# Fitting a nanobody to a polar patch on a spore coat protein

A surface rich in charged and polar groups is awkward to bind. Water already suits those groups well, and a binder has to compensate for whatever water it displaces. The site considered here, on a spore coat protein from Bacillota, posed that problem: its helices and loops mixed acidic and basic side chains with a small hydrophobic patch.

The target sequence: MNQKIVNMIEAYQEDKDFFGAIKNEDINKVEKELAIKIPEQYRDFILKYGSGGICGVDIEGVEGELGSSMLQATKRYRELGLANEYIVVYDLGEYVLCMDTSDTEEDSKVYSWERTSKKPELRYDSFDDFLEDYFQEAIDNY

The starting binder, a nanobody of 114 residues: DVQLQESGGGLVQAGGSLRLSCAASGSIDDFYFLGWWRQAPGKEREFVARILTDGTSYLADSVKGRFTISIDSAENTLALQMNRLKPEDTAVYYCFAYNGDEYWGQGTQVTVSS

Here is the predicted structure of the unmutated complex.
Amino acid sequence: MNQKIVNMIEAYQEDKDFFGAIKNEDINKVEKELAIKIPEQYRDFILKYGSGGICGVDIEGVEGELGSSMLQATKRYRELGLANEYIVVYDLGEYVLCMDTSDTEEDSKVYSWERTSKKPELRYDSFDDFLEDYFQEAIDNY
Amino acid sequence: DVQLQESGGGLVQAGGSLRLSCAASGSIDDFYFLGWWRQAPGKEREFVARILTDGTSYLADSVKGRFTISIDSAENTLALQMNRLKPEDTAVYYCFAYNGDEYWGQGTQVTVSS
Repeated sequence: MNQKIVNMIEAYQEDKDFFGAIKNEDINKVEKELAIKIPEQYRDFILKYGSGGICGVDIEGVEGELGSSMLQATKRYRELGLANEYIVVYDLGEYVLCMDTSDTEEDSKVYSWERTSKKPELRYDSFDDFLEDYFQEAIDNY
Repeated sequence: DVQLQESGGGLVQAGGSLRLSCAASGSIDDFYFLGWWRQAPGKEREFVARILTDGTSYLADSVKGRFTISIDSAENTLALQMNRLKPEDTAVYYCFAYNGDEYWGQGTQVTVSS
């Protein structure tokens, strides 16, 4: 996770903004159930923070023994037509931000997807770019 | 410690077929999924197909209708049947398996001449 994101979190986080640190085994259970590999930058976020965000941003993730908001969102949107290689990382209602798990690059790209669209549209070259932009925008509008 | 070994690559004319095979040293049923990725010269490695141990499979749009992925649990092998090959399919094809750790084969060259 890049230092700019860490600095934003340290400056703006409030109590219960994040679930908290997650064990690798809890992530592996989600990977097994979805039959995917979670991209490395997103995995690093989940390990450290579980799920959540600052200033009203609420990133899907893993919540230990409580389960996984990312798993639930991904299953829900797969039933609505999202292709099986994608996982949902942020649900904005009108559209979702998702990542292509078939991409083997460490800096897996982030896409937007709407139910009326046939395929996701590229938005960010990496999870950290997405997170930095959304956190900064949320800070600016808070 | 799992090892993956590809075979079945070669030179074929456009419109032809090849069958790639991947032998695994450990039980194939222990993986979350297996698949094939490929890399053409000067390009990034790209997804071709993946398969779950229950037989459910997913293929890249560029190969749908032409390629088929399968598992033979008795032989402990993964296969990729490639039909109606095009010059654009020319690449090194890698077997991949994931169980929380990544396992890659050494790759097998597929060359499709026009």

Residues are numbered sequentially along each chain, not by an antibody convention. All structures and changes in binding described here were computed, not measured.

In the starting model, the binder's CDR1 loop lay against target E31, K32, A35 and I36. CDR2 reached A35 and N84, while CDR3 met E31, I36 and K37. The binder's framework joined in too, with W37, F47 and W104 resting on the target loop carrying S102 and T104. A script chose the edits, building each mutant from the best design so far.

## 1. R50→K

Binder R50, in CDR2, hydrogen-bonded to the backbone of target A35 and N84, and sat near the like-charged target R78. Applied to the starting design, R50→K was predicted to favor binding, and it was kept.

The lysine held on to A35, gave up the bond to N84 and was no longer close to R78. Both side chains are positive, but lysine is shorter, so relief from repulsion may have outweighed the lost hydrogen bond.

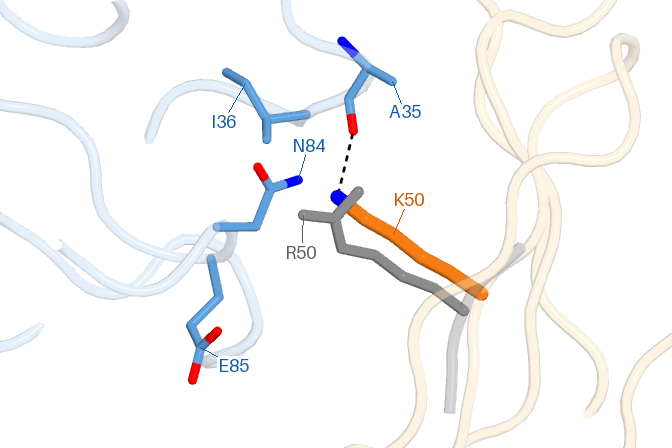
R50→K near target A35, I36, N84 and E85, with the old side chain in gray, the new one in orange and target residues in blue. The close-ups each come from a single predicted structure, whose polar contacts are dashed; only those that persist from model to model count as bonds in the text.

## 2. Y32→H/F33→V/Y58→S

In CDR1, binder Y32 rested on target E31 and K32, and F33 covered A35 and I36. In CDR2, Y58 lay against target N84 and hydrogen-bonded to it. The predicted effect of replacing all three was a large reduction in binding, and the mutant was dropped.

No reliable bound arrangement emerged. Each edit shrank an aromatic side chain, probably removing much of the contact surface, but their separate costs could not be told apart.

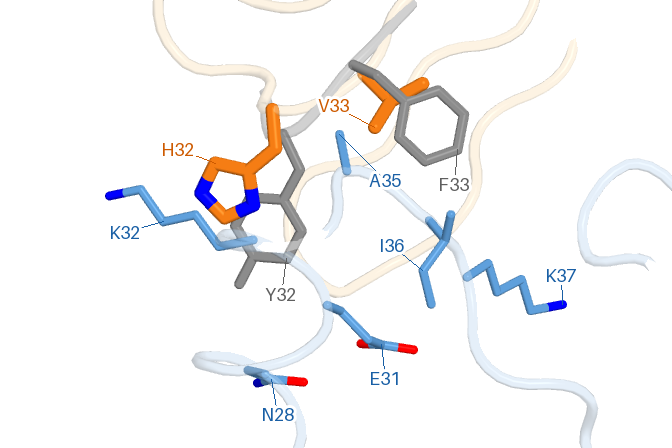
Y32→H and F33→V laid onto the earlier design's pose, with target N28, E31, K32, A35, I36 and K37.

## 3. Y32→L

This mutant changed only binder Y32, whose ring lay on target E31 and K32. With Y32→L, predicted binding weakened sharply, so the tyrosine stayed.

The complex could not be modelled with confidence. Glutamate and lysine have hydrocarbon stems beneath their charged tips, and a flat ring can lie along them. Leucine's smaller, branched shape was apparently a poor substitute.

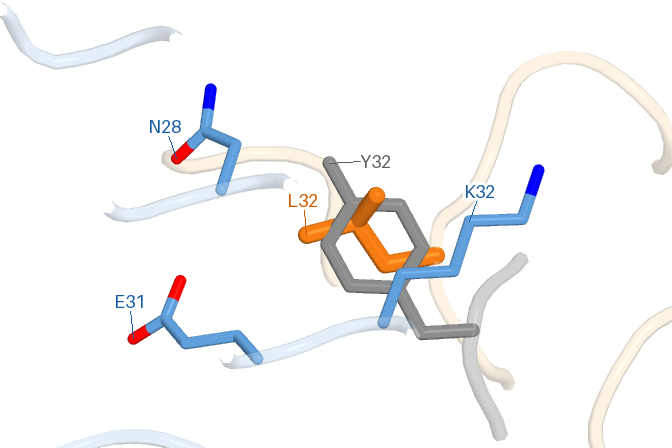
Y32→L beside target N28, E31 and K32.

## 4. Y32→F/F33→Y/L52→T

Binder Y32 contacted target E31 and K32, F33 sat on A35 and I36, and L52 in CDR2 leaned on A35. Once these edits were introduced, the modelled interaction strengthened, and all three were carried forward.

Binder F32 kept the old contacts and added target N28. Y33 still covered A35 and I36 but also hydrogen-bonded to the backbone of K37. Meanwhile, T52 only grazed A35, and binder Y98 lost its contact with I36. The new hydrogen bond is an attractive explanation, since it added a polar anchor without sacrificing the ring, but no edit could be credited alone.

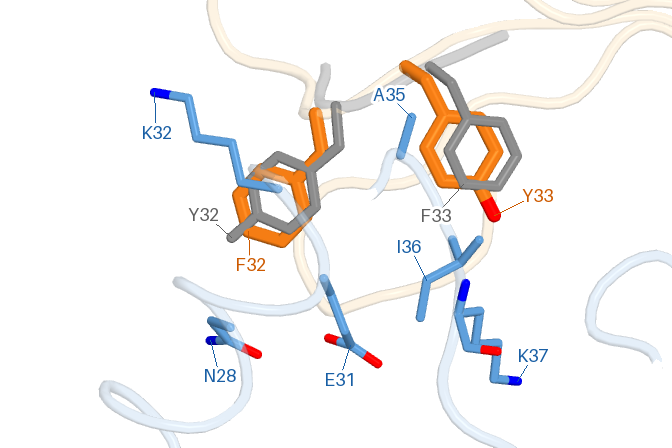
Y32→F and F33→Y against target N28, E31, K32, A35, I36 and K37.

## 5. F32→Y/Y33→W/K50→R

Binder F32 now spanned target N28, E31 and K32. Y33 covered A35 and I36 while bonding to the K37 backbone, and K50 bonded to the A35 backbone. Applied to the best design so far, these edits were predicted to disfavor binding strongly, and they were discarded.

Binder Y32 gained a hydrogen bond to target N28 but left E31. W33 stayed on the hydrophobic patch and bonded to the backbone of I36 instead of K37. R50 pressed on A35 and regained its bond to N84, along with its proximity to R78. The extra hydrogen bonds may have been outweighed by that repulsion and the altered fit of CDR1.

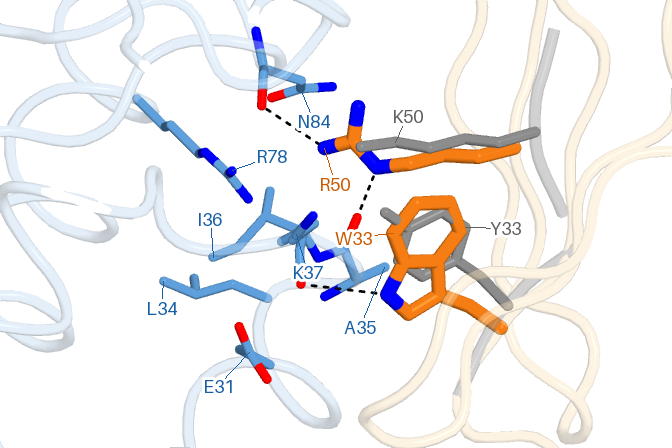
K50→R and Y33→W with target E31, L34, A35, I36, K37, R78 and N84.

## 6. F32→L/Y33→F/Y58→W

Binder F32 lay across target N28, E31 and K32, Y33 engaged A35, I36 and the K37 backbone, and Y58 rested on N84. Judged against the best design so far, the computed effect was a steep reduction in binding, and none of the edits was kept.

Binder L32 no longer reached target E31, and F33 had no hydroxyl to offer K37. W58 spread onto A35 as well as N84, and K50 also settled against A35. Those gains apparently could not offset the losses in CDR1.

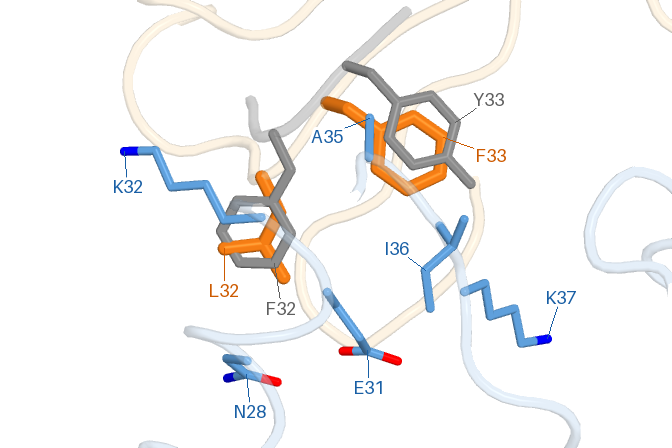
Y33→F and F32→L beside target N28, E31, K32, A35, I36 and K37.

## 7. D30→S/F96→Y

Neither binder D30, in CDR1, nor F96, at the base of CDR3, made consistent contact with the target. With D30→S/F96→Y, predicted binding improved, and this became the best design so far.

Binder S30 remained out of contact, and Y96 merely brushed target K37. The contacts did not explain the gain. Removing a negative charge might help near an acidic target, or either edit might have subtly adjusted a loop.

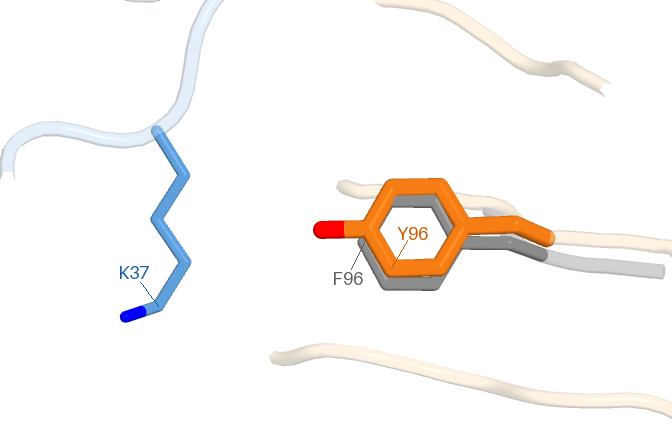
F96→Y near target K37.

## 8. I28→V/Y33→W/Y96→F

Binder I28, in CDR1, had no steady partner on the target. Y33 covered target A35 and I36 and bonded to the K37 backbone, while Y96 grazed K37. Once these edits were introduced, the predicted interaction weakened, and the mutant was set aside.

Binder V28 and F96 made no lasting contacts. W33 again moved its hydrogen bond to the target I36 backbone, and the neighboring F32 lost E31, although Y58 picked up A35. The bulkier indole may have nudged CDR1 out of place, but the other edits could also have contributed.

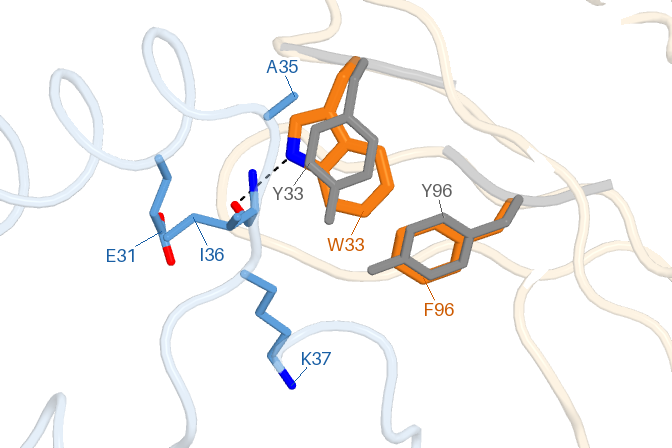
Y33→W and Y96→F with target E31, A35, I36 and K37.

## 9. Y33→G/Y98→S

Binder Y33 engaged target A35, I36 and K37. Y98, in CDR3, lay against E31 and K37 and hydrogen-bonded to E31. Applied to the best design so far, this pair of edits heavily disfavored binding in the prediction and was dropped.

The nanobody had no well-defined position on the target. Glycine has no side chain, and serine holds its hydroxyl far closer to the backbone than tyrosine does, so both packing and hydrogen bonding were probably lost.

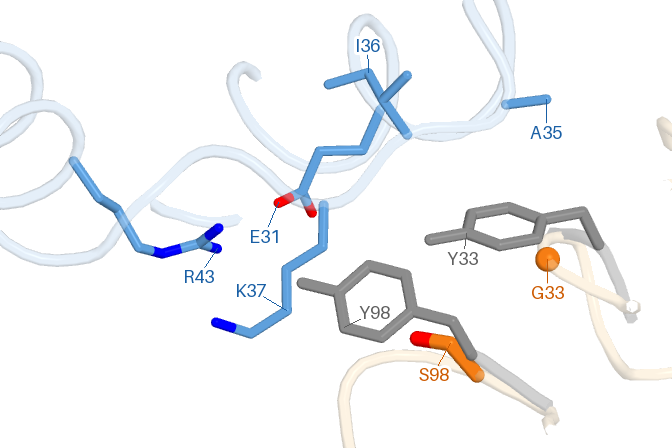
Y98→S and Y33→G laid onto the earlier design's pose, with target E31, A35, I36, K37 and R43.

## 10. Y33→F/T52→L/Y96→F

Binder Y33 sat on target A35 and I36 with its bond to the K37 backbone. T52 lightly touched A35, and Y96 lightly touched K37. The expected effect of these edits on binding was a reduction, so the best design so far stood.

Binder F33 kept the hydrophobic contacts but lost the hydrogen bond, F96 fell away from the target, and L52 restored firmer contact with A35. This suggested that the two tyrosine hydroxyls together were worth more than extra packing at 52, though it did not isolate either one.

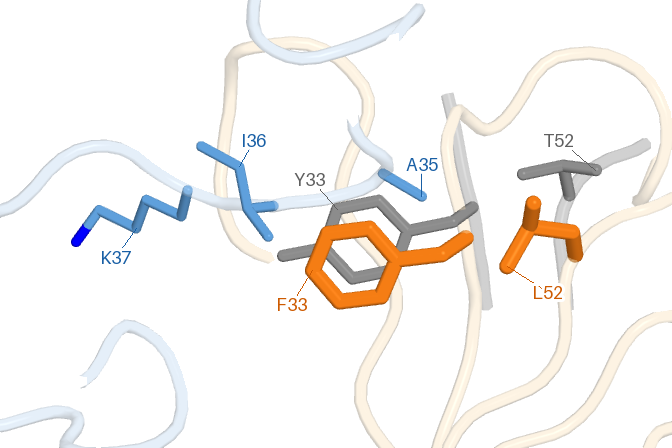
Y33→F and T52→L beside target A35, I36 and K37.

## 11. Y33→T/Y58→L/G100→R

Binder Y33 engaged the target's A35 to K37 stretch, Y58 rested on N84, and G100 in CDR3 skimmed N28. With these edits, computed binding weakened greatly, and the mutant was not kept.

No trustworthy model of the complex resulted. Losing two rings might have been enough, but placing a long, charged side chain where glycine had been could also have disturbed CDR3.

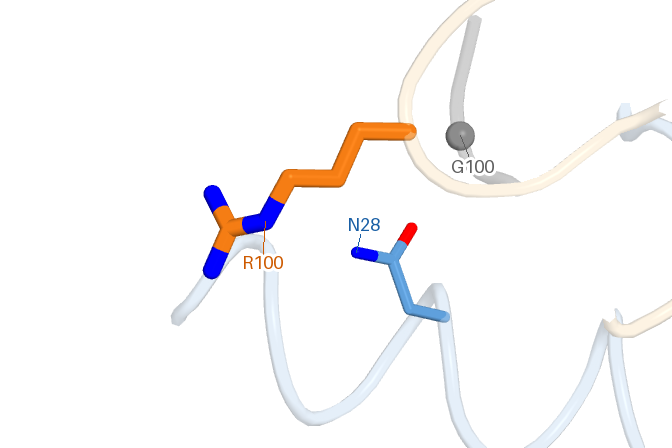
G100→R laid onto the earlier design's pose, near target N28.

## 12. G100→Y/E102→Q

In CDR3, binder G100 made only glancing contact with target N28, while E102 lay against target K37. Once both edits were introduced, the modelled interaction weakened markedly, and both were discarded.

The contacts changed too little to explain this. Binder Y100 still only skimmed N28, Q102 stayed on K37, and Y96 even gained contact with target T104. Glutamine may have forfeited a useful attraction to the lysine, or the loop may have depended on glycine's flexibility.

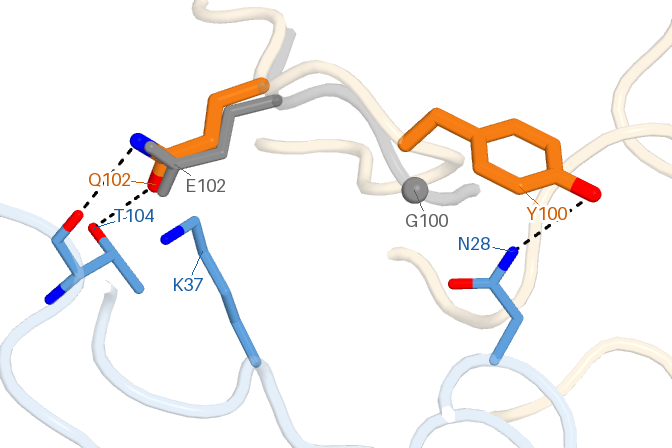
E102→Q and G100→Y with target N28, K37 and T104.

## 13. Y98→D

Binder Y98 bridged target E31 and K37, hydrogen-bonding to E31. Applied to the best design so far, Y98→D was predicted to disfavor binding severely and was dropped.

The mutant could not be placed confidently. Aspartate might seem a partner for K37, but it is short, lacks a ring and would bring negative charge toward E31. Lost packing and repulsion were both plausible causes.

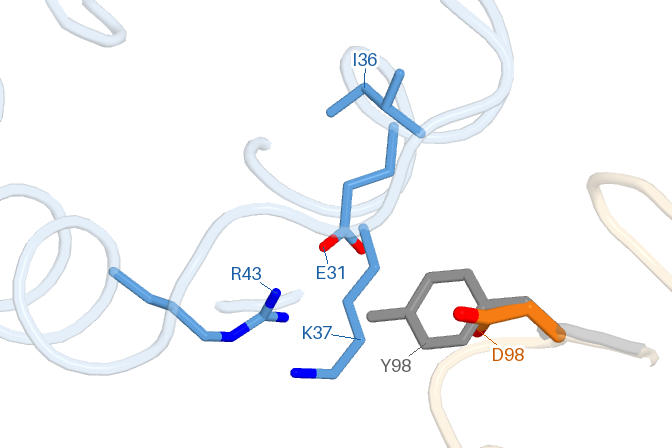
Y98→D laid onto the earlier design's pose, with target E31, I36, K37 and R43.

## 14. Y98→V

Here binder Y98, with its ring on target E31 and K37 and its hydrogen bond to E31, gave way to a small hydrophobic residue. The predicted effect of Y98→V on binding was a large reduction, and the tyrosine remained.

The nanobody was modelled in a different orientation, with V98 against target S69. Since an uncharged replacement also fared badly, charge alone could not account for this position's sensitivity. Tyrosine's reach, ring and hydroxyl probably helped set the binding geometry.

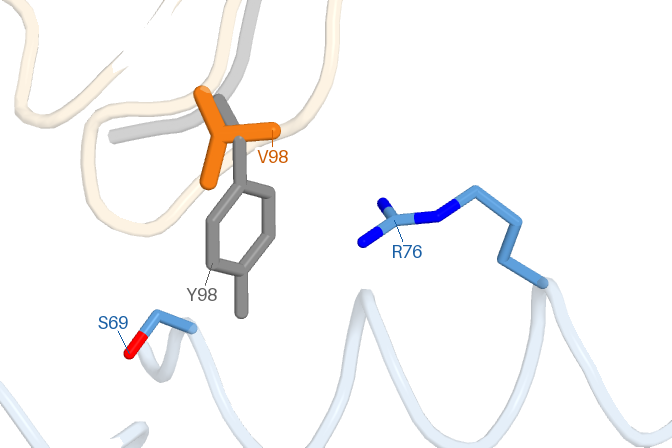
Y98→V with the old binder laid onto the new pose, near target S69 and R76.

## 15. F32→V/Y58→W/Y98→N

Binder F32 covered target N28, E31 and K32, Y58 lay on N84, and Y98 spanned E31 and K37. With these edits, predicted binding fell steeply, and none was carried forward.

No dependable complex emerged. The mutant lacked both rings that had flanked target E31, which seemed the likeliest cause. The contribution of W58 remained unknown.

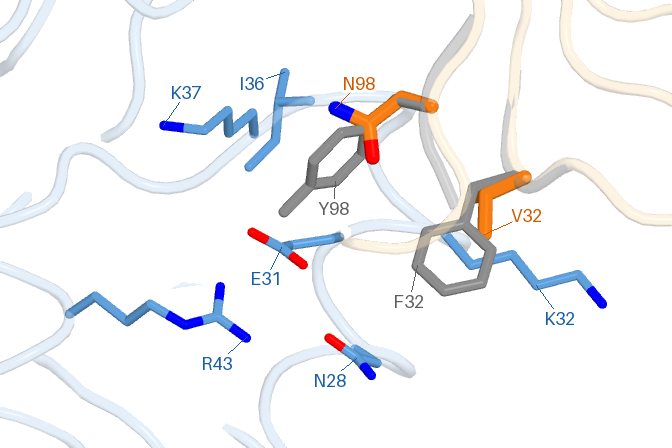
F32→V and Y98→N laid onto the earlier design's pose, with target N28, E31, K32, I36, K37 and R43.

## 16. Y33→V

Binder Y33 covered target A35 and I36 and hydrogen-bonded to the K37 backbone. Once Y33→V was introduced, the computed interaction weakened substantially, so the edit was discarded.

Valine still touched A35 and I36, and binder Y98 gained a hydrogen bond to target R43, but the bond from position 33 to K37 was gone. Merely touching the hydrophobic patch was apparently insufficient without tyrosine's broad face and polar tip.

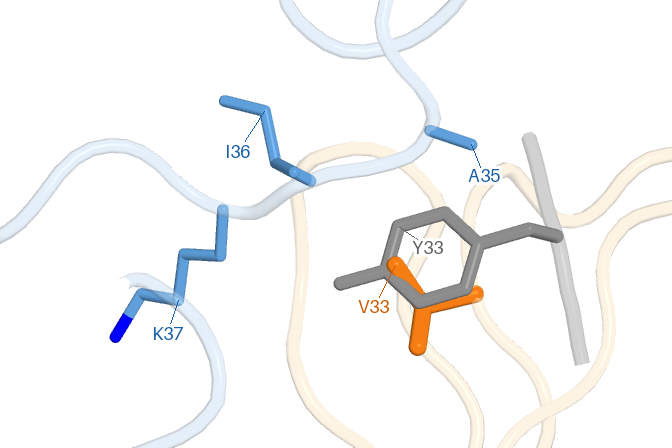
Y33→V against target A35, I36 and K37.

## 17. F32→L/K50→R

Binder F32 lay on target N28, E31 and K32, while K50 rested against A35 and bonded to its backbone. Applied to the best design so far, F32→L/K50→R was predicted to disfavor binding strongly and was not kept.

The bound arrangement was too uncertain to interpret. Leucine at 32 and arginine at 50 had each been the less favored residue in a single-edit comparison, so both may have contributed.

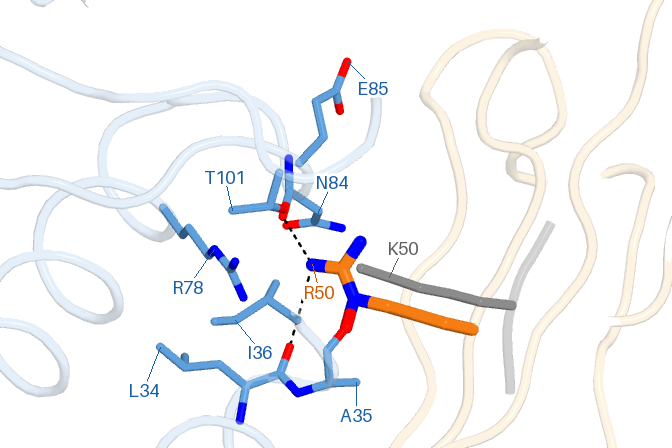
K50→R with target L34, A35, I36, R78, N84, E85 and T101.

## The resulting design

The best design overall was mutant 7, which differed from the start by D30→S/Y32→F/F33→Y/R50→K/L52→T/F96→Y. It was predicted to bind far better than the starting nanobody, with a confidently modelled interface.

Its sequence: DVQLQESGGGLVQAGGSLRLSCAASGSIDSFFYLGWWRQAPGKEREFVAKITTDGTSYLADSVKGRFTISIDSAENTLALQMNRLKPEDTAVYYCYAYNGDEYWGQGTQVTVSS

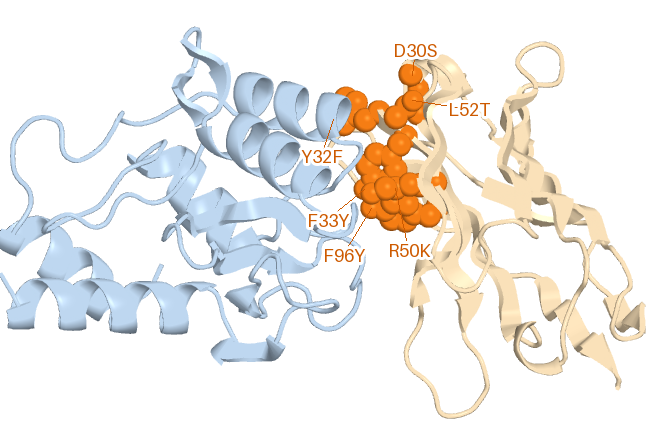
The whole final complex, with the target in pale blue, the binder in pale orange and side chains that differ from the start as orange spheres.

## What this target wants

The predictions favored aromatic side chains at three central binder positions. At 32, phenylalanine lay across target N28, E31 and K32. At 33, tyrosine covered A35 and I36 while bonding to the K37 backbone. At 98, tyrosine spanned E31 and K37 and bonded to E31. Small or aliphatic replacements are best avoided at all three, and both mutants with tryptophan at 33 also lost ground.

At binder position 50, the predictions preferred lysine to arginine, probably because it reached the target A35 backbone without approaching R78. They also supported keeping Y58 on target N84, E102 beside K37 and glycine at 100, along with S30, T52 and Y96, although these were only ever changed in combination. The binder's framework residues W37, F47 and W104 held the target loop at S102 and T104 and were never varied. Neither was binder E44, which still sat near the like-charged target D103 and E105.

Overall, the models favored flat rings laid along this polar surface, with hydroxyls placed where they could reach a partner, and they gave no reward for added bulk or extra contacts that came at the expense of that fit.